An arginine stands out at this site on the target, a bacterial DUF5348 domain-containing protein. It lies on a strand near the N-terminus, a long, charged side chain between a leucine and an isoleucine. The binder is a 72-residue minibinder. All structures and binding effects described here come from calculation rather than experiment.

Target sequence: MQPLLQPLRIPAGWLVQYNNGLYEIDPNPELVPEADGWWIFKEDMLTLWHERHNRLLDVGWYPEGNLEEGHYGLVMYEGDFTGELLYEFKTRDRTVLVAEIERLLWEVSCT

Starting binder: QTLLERVKDKSLEEIKELLQERYGDDVDVDEVSEDDIYAFPAYDDGEIVYYNAIIKAPDKDGEEANYLFQLN

The predicted pose of the binder on its target:
């Protein structure tokens, strides 16, 4: 199977550094064949960078490939992954994740 | 550039139809032109696997947003 990437609304100022893993499919064993969990629900999903505010937003699934026990992890750093962790959010719900991503992106762009 | 090449593979109308399909009533595609479309590759392990698009368009309330989605 080949799911499509999750559509996102991104306010001005954010650059897409990586978008190759946040798919428009839920972590449901009935929807995801057993063989596909490792590459559909992986740690490297989406990375966005706001140049002006120097914020890095990153999304992944943790633990990788674990549909039953895993979760989306949403983080924001100042600068890059070596910088200060500013936000952390976890959910198994894709709709909740997308809403939180867009809220954070908008919040940064408005400041 | 890569954006121009991806636009050649799909017509402006095809891209607007995809945008409308993915975002439904939340987007107003009537004002979208080629200048509002930015396509770029998605990589996996150094190889291109598909193309993303960022499309600038108003939502149904007239607020401008950038819509990120997979072209192919």
């Amino acid at each position: 199977m080949q799911p499509l990437l999750q559509p996102l609304r991104i306010p001005a100022g954010w650059l897409v550094q990586y978008n190759n893993g946040l798919y428009e499919i839920d972590p449901n064993p009935e929807l995801v064949p057993e063989a596909d969990g490792w590459w559909i629900f992986k740690e490297d999903m989406l990375t966005l960078w706001h140049e002006r505010h120097n914020r890095l937003l990153d999304v992944g699934w943790y633990p990788e490939g674990n549909l039953e026990e895993g979760h989306y992890g949403l983080v924001m750093y100042e600068g890059d992954f070596t910088g200060e962790l500013l936000y952390e959010f976890k959910t198994r719900d894709r709709t909740v994740l997308v809403a939180e991503i867009e809220r954070l992106l908008w919040e940064v762009s408005c400041t | 550039q890569t954006l121009l090449e991806r636009v050649k593979d799909k017509s402006l109308e095809e891209i607007k139809e995809l945008l409308q399909e993915r975002y439904g009533d939340d987007v107003d595609v009537d004002e979208v032109s080629e200048d509002d479309i930015y396509a770029f590759p998605a990589y996996d392990d150094g190889e291109i696997v598909y193309y993303n698009a960022i499309i600038k368009a108003p939502d149904k309330d007239g607020e401008e947003a950038n819509y990120l989605f997979q072209l192919n």

The starting design, the running best at the outset, has no reliably modelled position on the target. Changes always refer to binder residues.

## Mutant 1: Y43G and N66V

Y43G removes a ring from the binder's first strand, and N66V replaces an amide on its third. Neither original residue has contacts we can trust. Computed binding goes down, and the pair is dropped. The placement remains uncertain, so the structure offers no explanation.

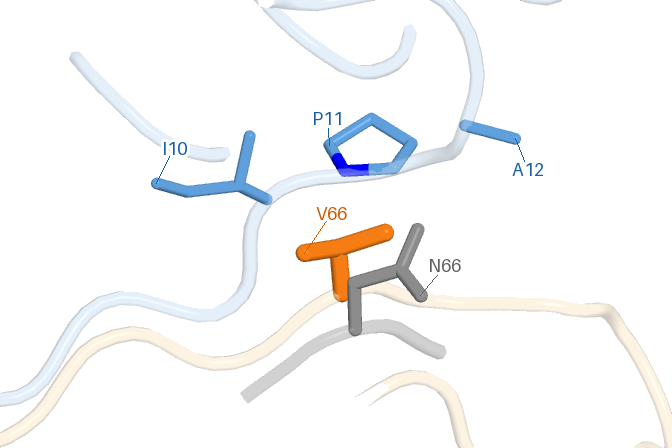
N66V near target I10, P11 and A12, with the old side chain gray, the new one orange and the target's residues blue. Dashes in these pictures mark polar contacts in a single prediction; the text follows the consensus of the predictions, so the two can differ.

## Mutant 2: L68A

L68A shortens a third-strand leucine whose partners are also uncertain. The calculation disfavors it, and the starting design stays. There is still no dependable pose, though losing hydrophobic surface is a plausible cost.

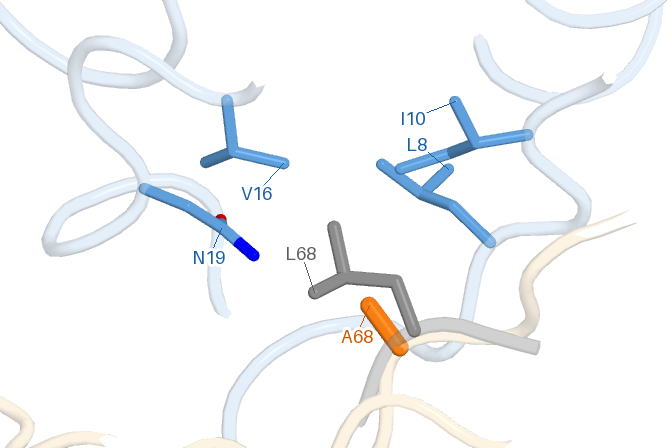
L68A with target L8, I10, V16 and N19.

## Mutant 3: Y23F

Y23F takes the hydroxyl off a tyrosine in the first helix, again without established contacts. This mutant is expected to be a much stronger binder and becomes the running best. The complex now has a well-defined arrangement, with F23 against the target's P7, L8 and R9. Phenylalanine probably suits this largely nonpolar surface because it can cover it without burying a hydroxyl that needs a hydrogen-bond partner.

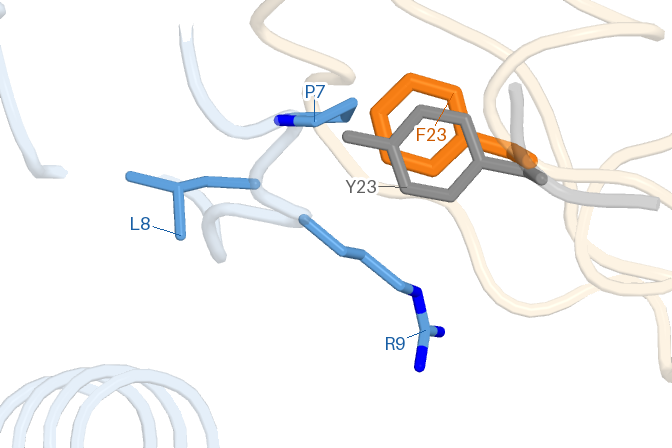
Y23F beside target P7, L8 and R9.

## Mutant 4: Y67D

On the third strand, Y67 rests against the target's R9, and Y67D puts a carboxylate in its place. Computed binding falls sharply, so the tyrosine stays. Yet D67 forms a salt bridge with R9, the backbone of binder D26 hydrogen-bonds to that arginine, and binder N66 bonds to the backbone of target I10. These contacts do not explain the loss. Perhaps stripping water from the carboxylate costs more than the salt bridge repays.

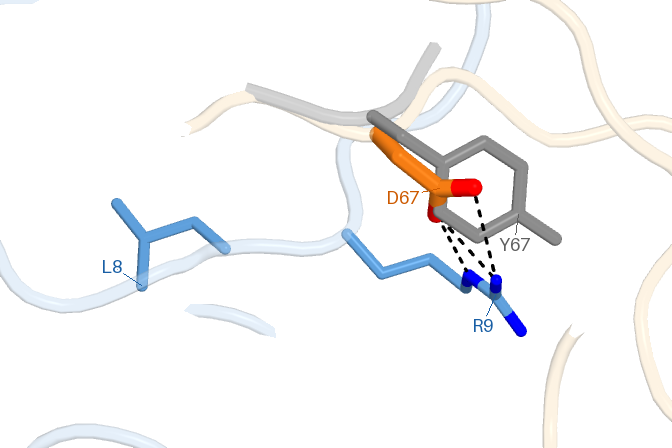
Y67D next to target L8 and R9.

## Mutant 5: Y43F, A65D and Q70F

The backbone of Y43 hydrogen-bonds to target N20, and A65 touches target R9. Q70 lies against target L4 and L5 and bonds to the backbone of L5. Together, Y43F, A65D and Q70F are predicted to destabilize the complex severely and are discarded. The binder no longer settles in a clear position. Phenylalanine cannot make glutamine's side-chain hydrogen bond, and aspartate adds charge near R9, but the blame cannot be assigned to one change.

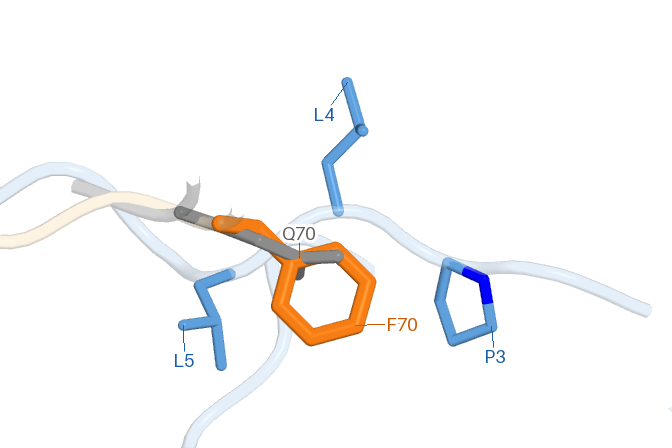
Q70F with target P3, L4 and L5.

## Mutant 6: V49L, E64D and L68G

V49, on the second strand, grazes target N20, as E64 on the third does target W106. L68 pairs backbone to backbone with target L8, while its side chain meets target L8, I10 and V16. V49L, E64D and L68G are strongly disfavored by the calculation, and none is kept. The defined pose is lost. I suspect L68G, since glycine removes a hydrophobic anchor and loosens the strand. That fits L68A, although the other changes may contribute.

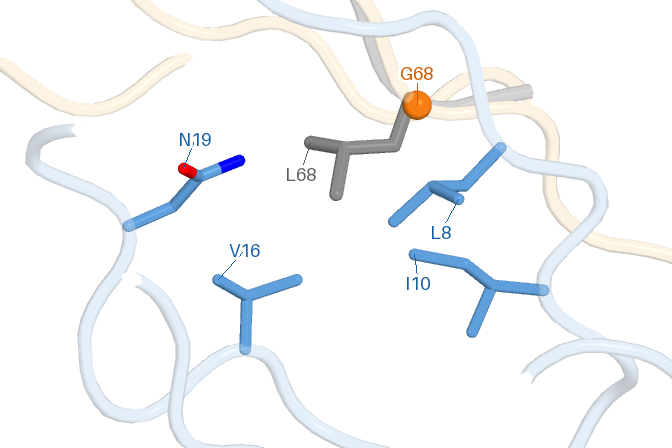
L68G facing target L8, I10, V16 and N19.

## Mutant 7: E64V

E64V replaces the glutamate that brushes target W106 with a β-branched residue. Computed binding goes up, making this the running best. V64 itself still hardly reaches W106, but binder A65 now lies against that tryptophan, and binder Y67 gains a hydrogen bond to target R9. The benefit looks indirect: valine favors strand geometry and may steady its neighbors.

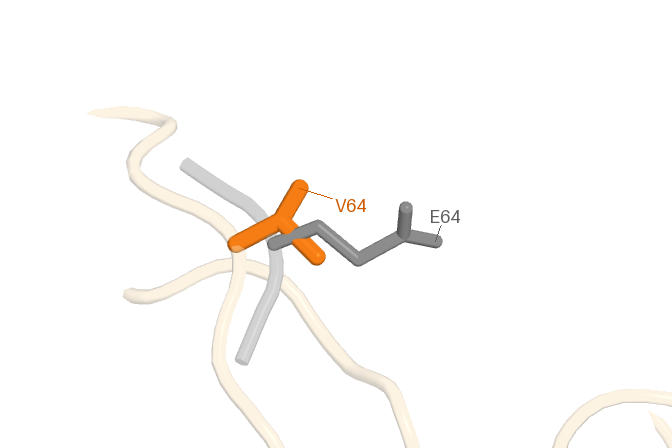
E64V, with no target residue close enough to be drawn.

## Mutant 8: F23V and Y50V

F23V and Y50V exchange aromatic rings for valines. In the running best, F23 covers target P7 and L8, while Y50, on the second strand, contacts target L5 and N20 and hydrogen-bonds to N20. The pair is expected to hurt binding and is not retained. V23 only skims P7, and V50 scarcely reaches L5 and N20. Binder N66 gains a bond to the backbone of target I10, but binder Y43 loses its bond to N20, and binder E63 and A65 come off target W106. Valine is probably too short at one or both positions.

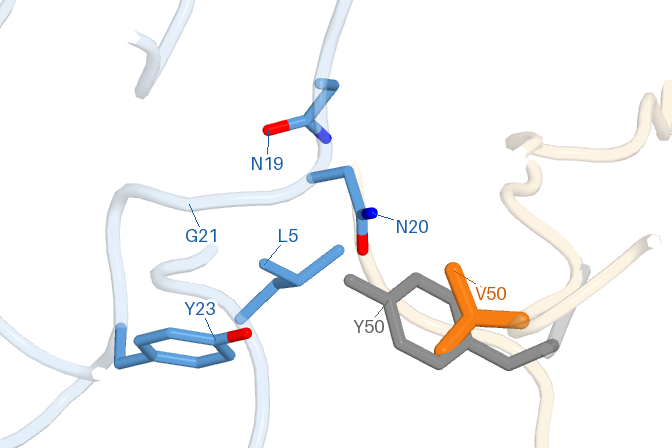
Y50V among target L5, N19, N20, G21 and Y23.

## Mutant 9: R22F

R22, in the first helix, leans on target P7, and R22F offers that proline an aromatic ring. Computed binding is essentially unchanged, so arginine stays. F22 also contacts P7. Elsewhere, binder I54 reaches target V16 as binder A65 leaves target W106. Arginine's aliphatic stem may already provide what the proline needs.

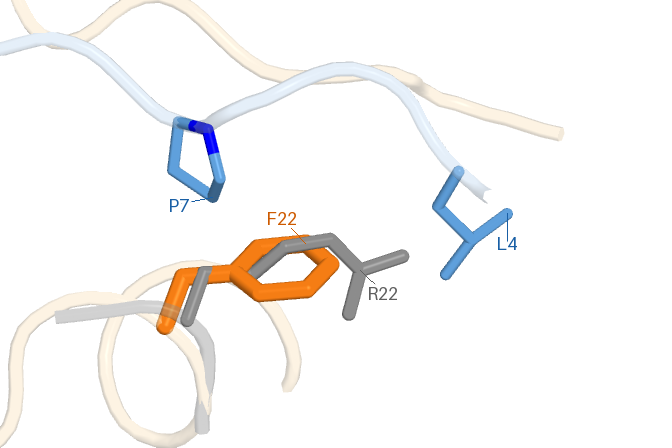
R22F beside target L4 and P7.

## Mutant 10: A65R

A65 sits against target R9 and W106, and A65R introduces a long, positive side chain there. The mutant is expected to be a weaker binder and is set aside. R65 makes only glancing contact with target I10 and W106. Binder F23 now reaches R9, but that arginine loses its salt bridge with binder D59 and its hydrogen bond with binder Y67. Bulk and like charge probably both disturb its surroundings.

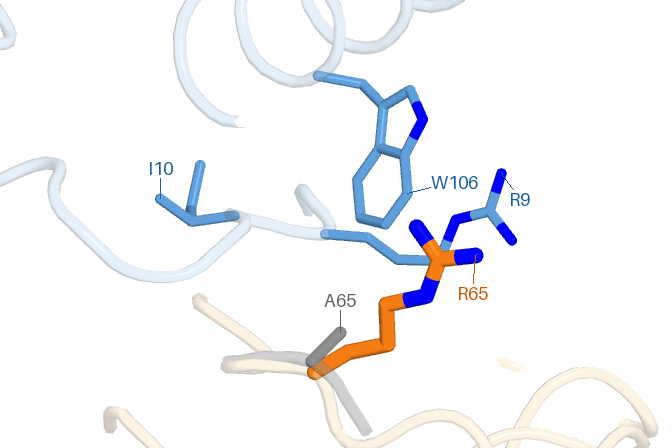
A65R with target R9, I10 and W106.

## Mutant 11: D9N and N52Q

D9N neutralizes a binder loop residue with no persistent target contact. N52Q lengthens a second-strand amide that hydrogen-bonds to target N19. The calculation is about indifferent, and the running best stands. The new loop asparagine finds no steady partner, while Q52 keeps the bond and adds some packing against N19. Either amide length seems workable.

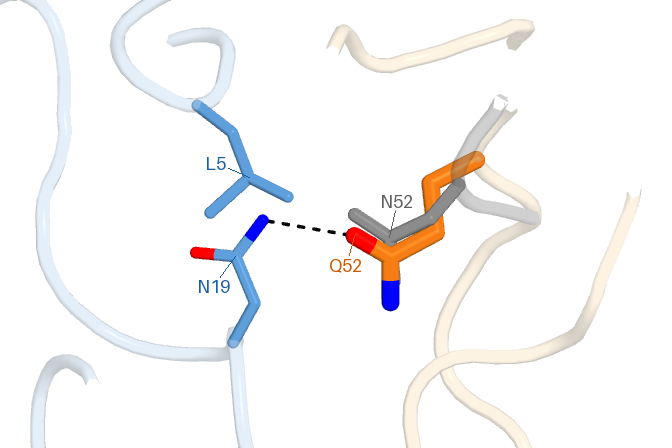
N52Q near target L5 and N19.

## Mutant 12: Y67N

Y67 both lies along target R9 and hydrogen-bonds to it; Y67N substitutes a small, neutral amide. Computed binding holds about level, and the change is not adopted. N67 keeps a hydrogen bond to R9, which also gains contact with binder F23 and a bond to the backbone of binder E63, while binder A65 leaves target W106. The ring thus seems dispensable here, suggesting that aspartate's charge was the trouble in Y67D, albeit in a slightly different background.

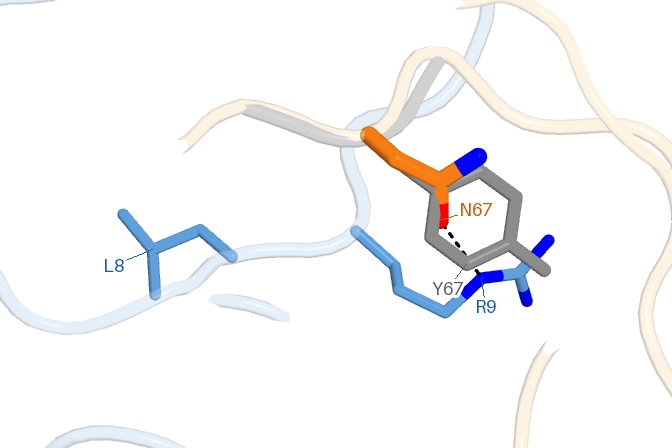
Y67N next to target L8 and R9.

## Mutant 13: Y43F, D59Y and Q70V

Y43 bonds through its backbone to target N20, D59 on the second strand forms a salt bridge with target R9, and Q70 contacts target L4 and L5, bonding to the L5 backbone. With Y43F, D59Y and Q70V, computed binding drops steeply, and all are rejected. No trustworthy pose remains. Like mutant 5, this one combines Y43F with a nonpolar residue at 70. That raises suspicion of both changes but isolates neither, and the loss of D59 may matter too.

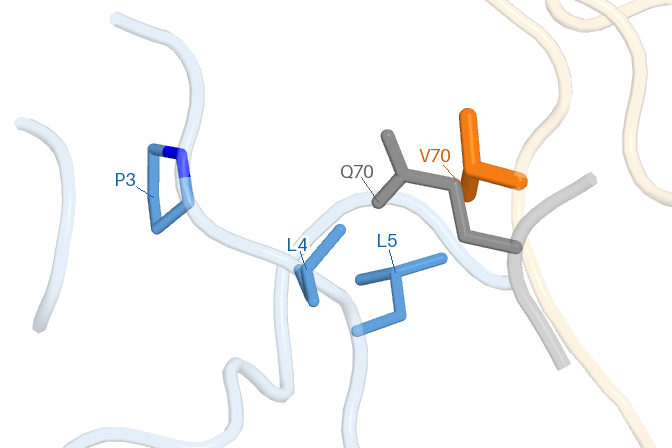
Q70V with target P3, L4 and L5.

## Mutant 14: R22T

R22T puts a short, polar residue where arginine meets target P7. It is predicted to leave the stability of the complex about the same, and R22 remains. T22 still touches P7. With arginine, phenylalanine and threonine faring alike, this position appears undemanding.

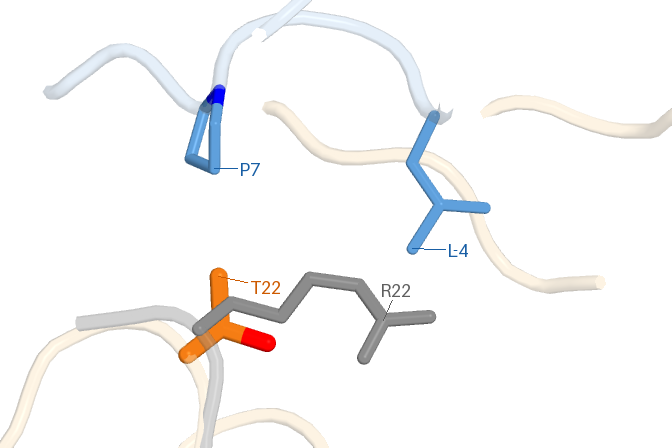
R22T beside target L4 and P7.

## Mutant 15: D26K and Y50F

D26K reverses the charge of a loop residue with no lasting target contact. Y50F removes the hydroxyl from the ring that lies on target L5 and N20 and hydrogen-bonds to N20. The pair is favored by the calculation and becomes the running best. K26 has no steady partner either. F50 keeps the packing without the hydrogen bond, and binder N52 gains a bond to the backbone of target N19. The ring seems to matter more than its hydroxyl, though either change could supply the gain.

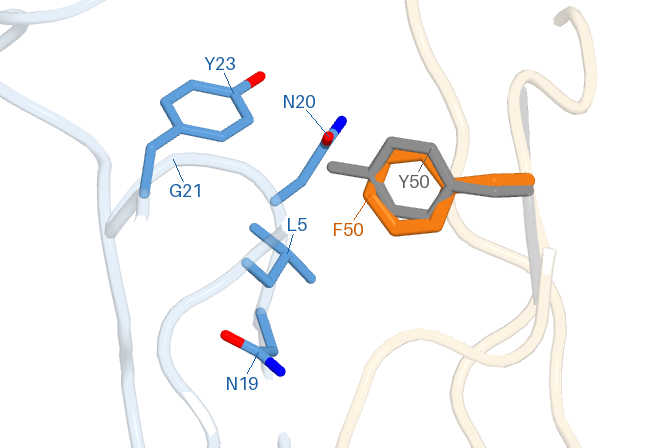
Y50F among target L5, N19, N20, G21 and Y23.

## Mutant 16: L3E, A65V and Y67F

L3E alters a loop residue that has no regular contact with the target. A65V enlarges the alanine touching target R9 and W106, and Y67F removes the hydroxyl from the tyrosine bonded to R9. Together they are expected to help binding and are carried forward. E3 still has no steady partner, V65 contacts target P11 and W106, and F67 stays against R9. Binder Q1 reaches target V16, and binder F23 meets R9.

There are apparent costs: R9 loses its salt bridges with binder D59 and E63 and has binder K26's positive charge nearby, while binder L68 loses its packing against target L8. Better nonpolar fit may outweigh these, but the changes cannot be credited separately.

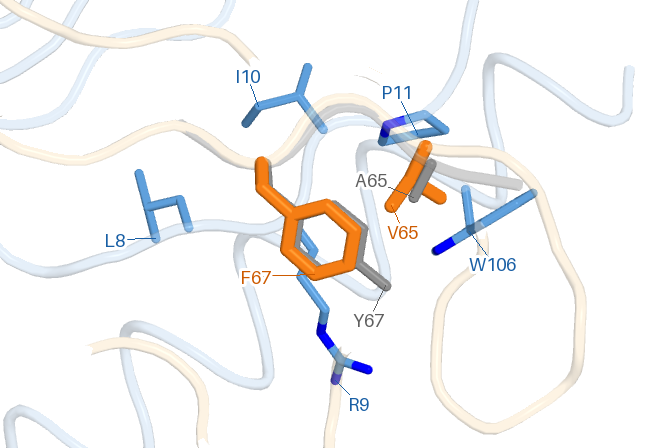
A65V and Y67F with target L8, R9, I10, P11 and W106.

## What this target wants from a binder

The best design overall is mutant 16, which carries L3E, Y23F, D26K, Y50F, E64V, A65V and Y67F. It has a confidently modelled interface and is predicted to bind far more strongly than the start.

Final binder: QTELERVKDKSLEEIKELLQERFGDKVDVDEVSEDDIYAFPAYDDGEIVFYNAIIKAPDKDGEVVNFLFQLN

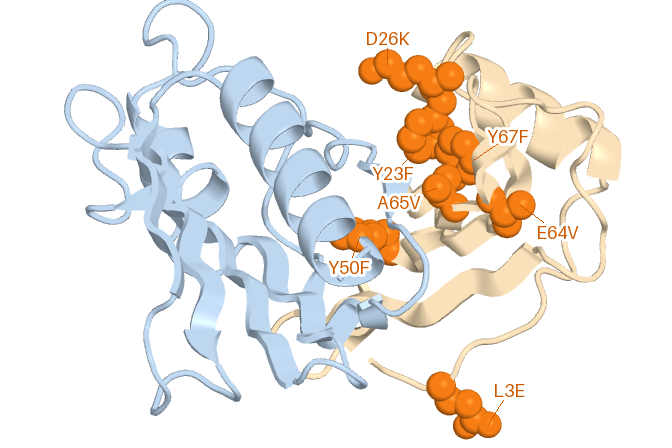
The whole final complex, with the target pale blue, the binder pale orange and the side chains that differ from the start as orange spheres.

The predictions favor a binder strand paired with the target's, N66 bonding backbone to backbone with target I10, and L68 with target L8. Along it they favor valine at 64, a compact hydrophobic residue at 65 toward target P11 and W106, a neutral residue at 67 beside target R9, and leucine at 68 over target I10 and V16. Glutamine at 70, bonded to the backbone of target L5, seems worth keeping, although it is never changed alone.

Around that strand, the clearest computed preference is for phenylalanine at 23, over target P7, L8 and R9. The models also support a ring at 50 against target L5 and N20, and an amide at 52 for target N19, while position 22 is tolerant.

The predictions argue against shrinking 68 or trimming the rings at 23 and 50 together. They also discourage answering the target's arginine with charge at 65 or 67: the favored design surrounds R9 mainly with nonpolar rings and makes no salt bridge to it.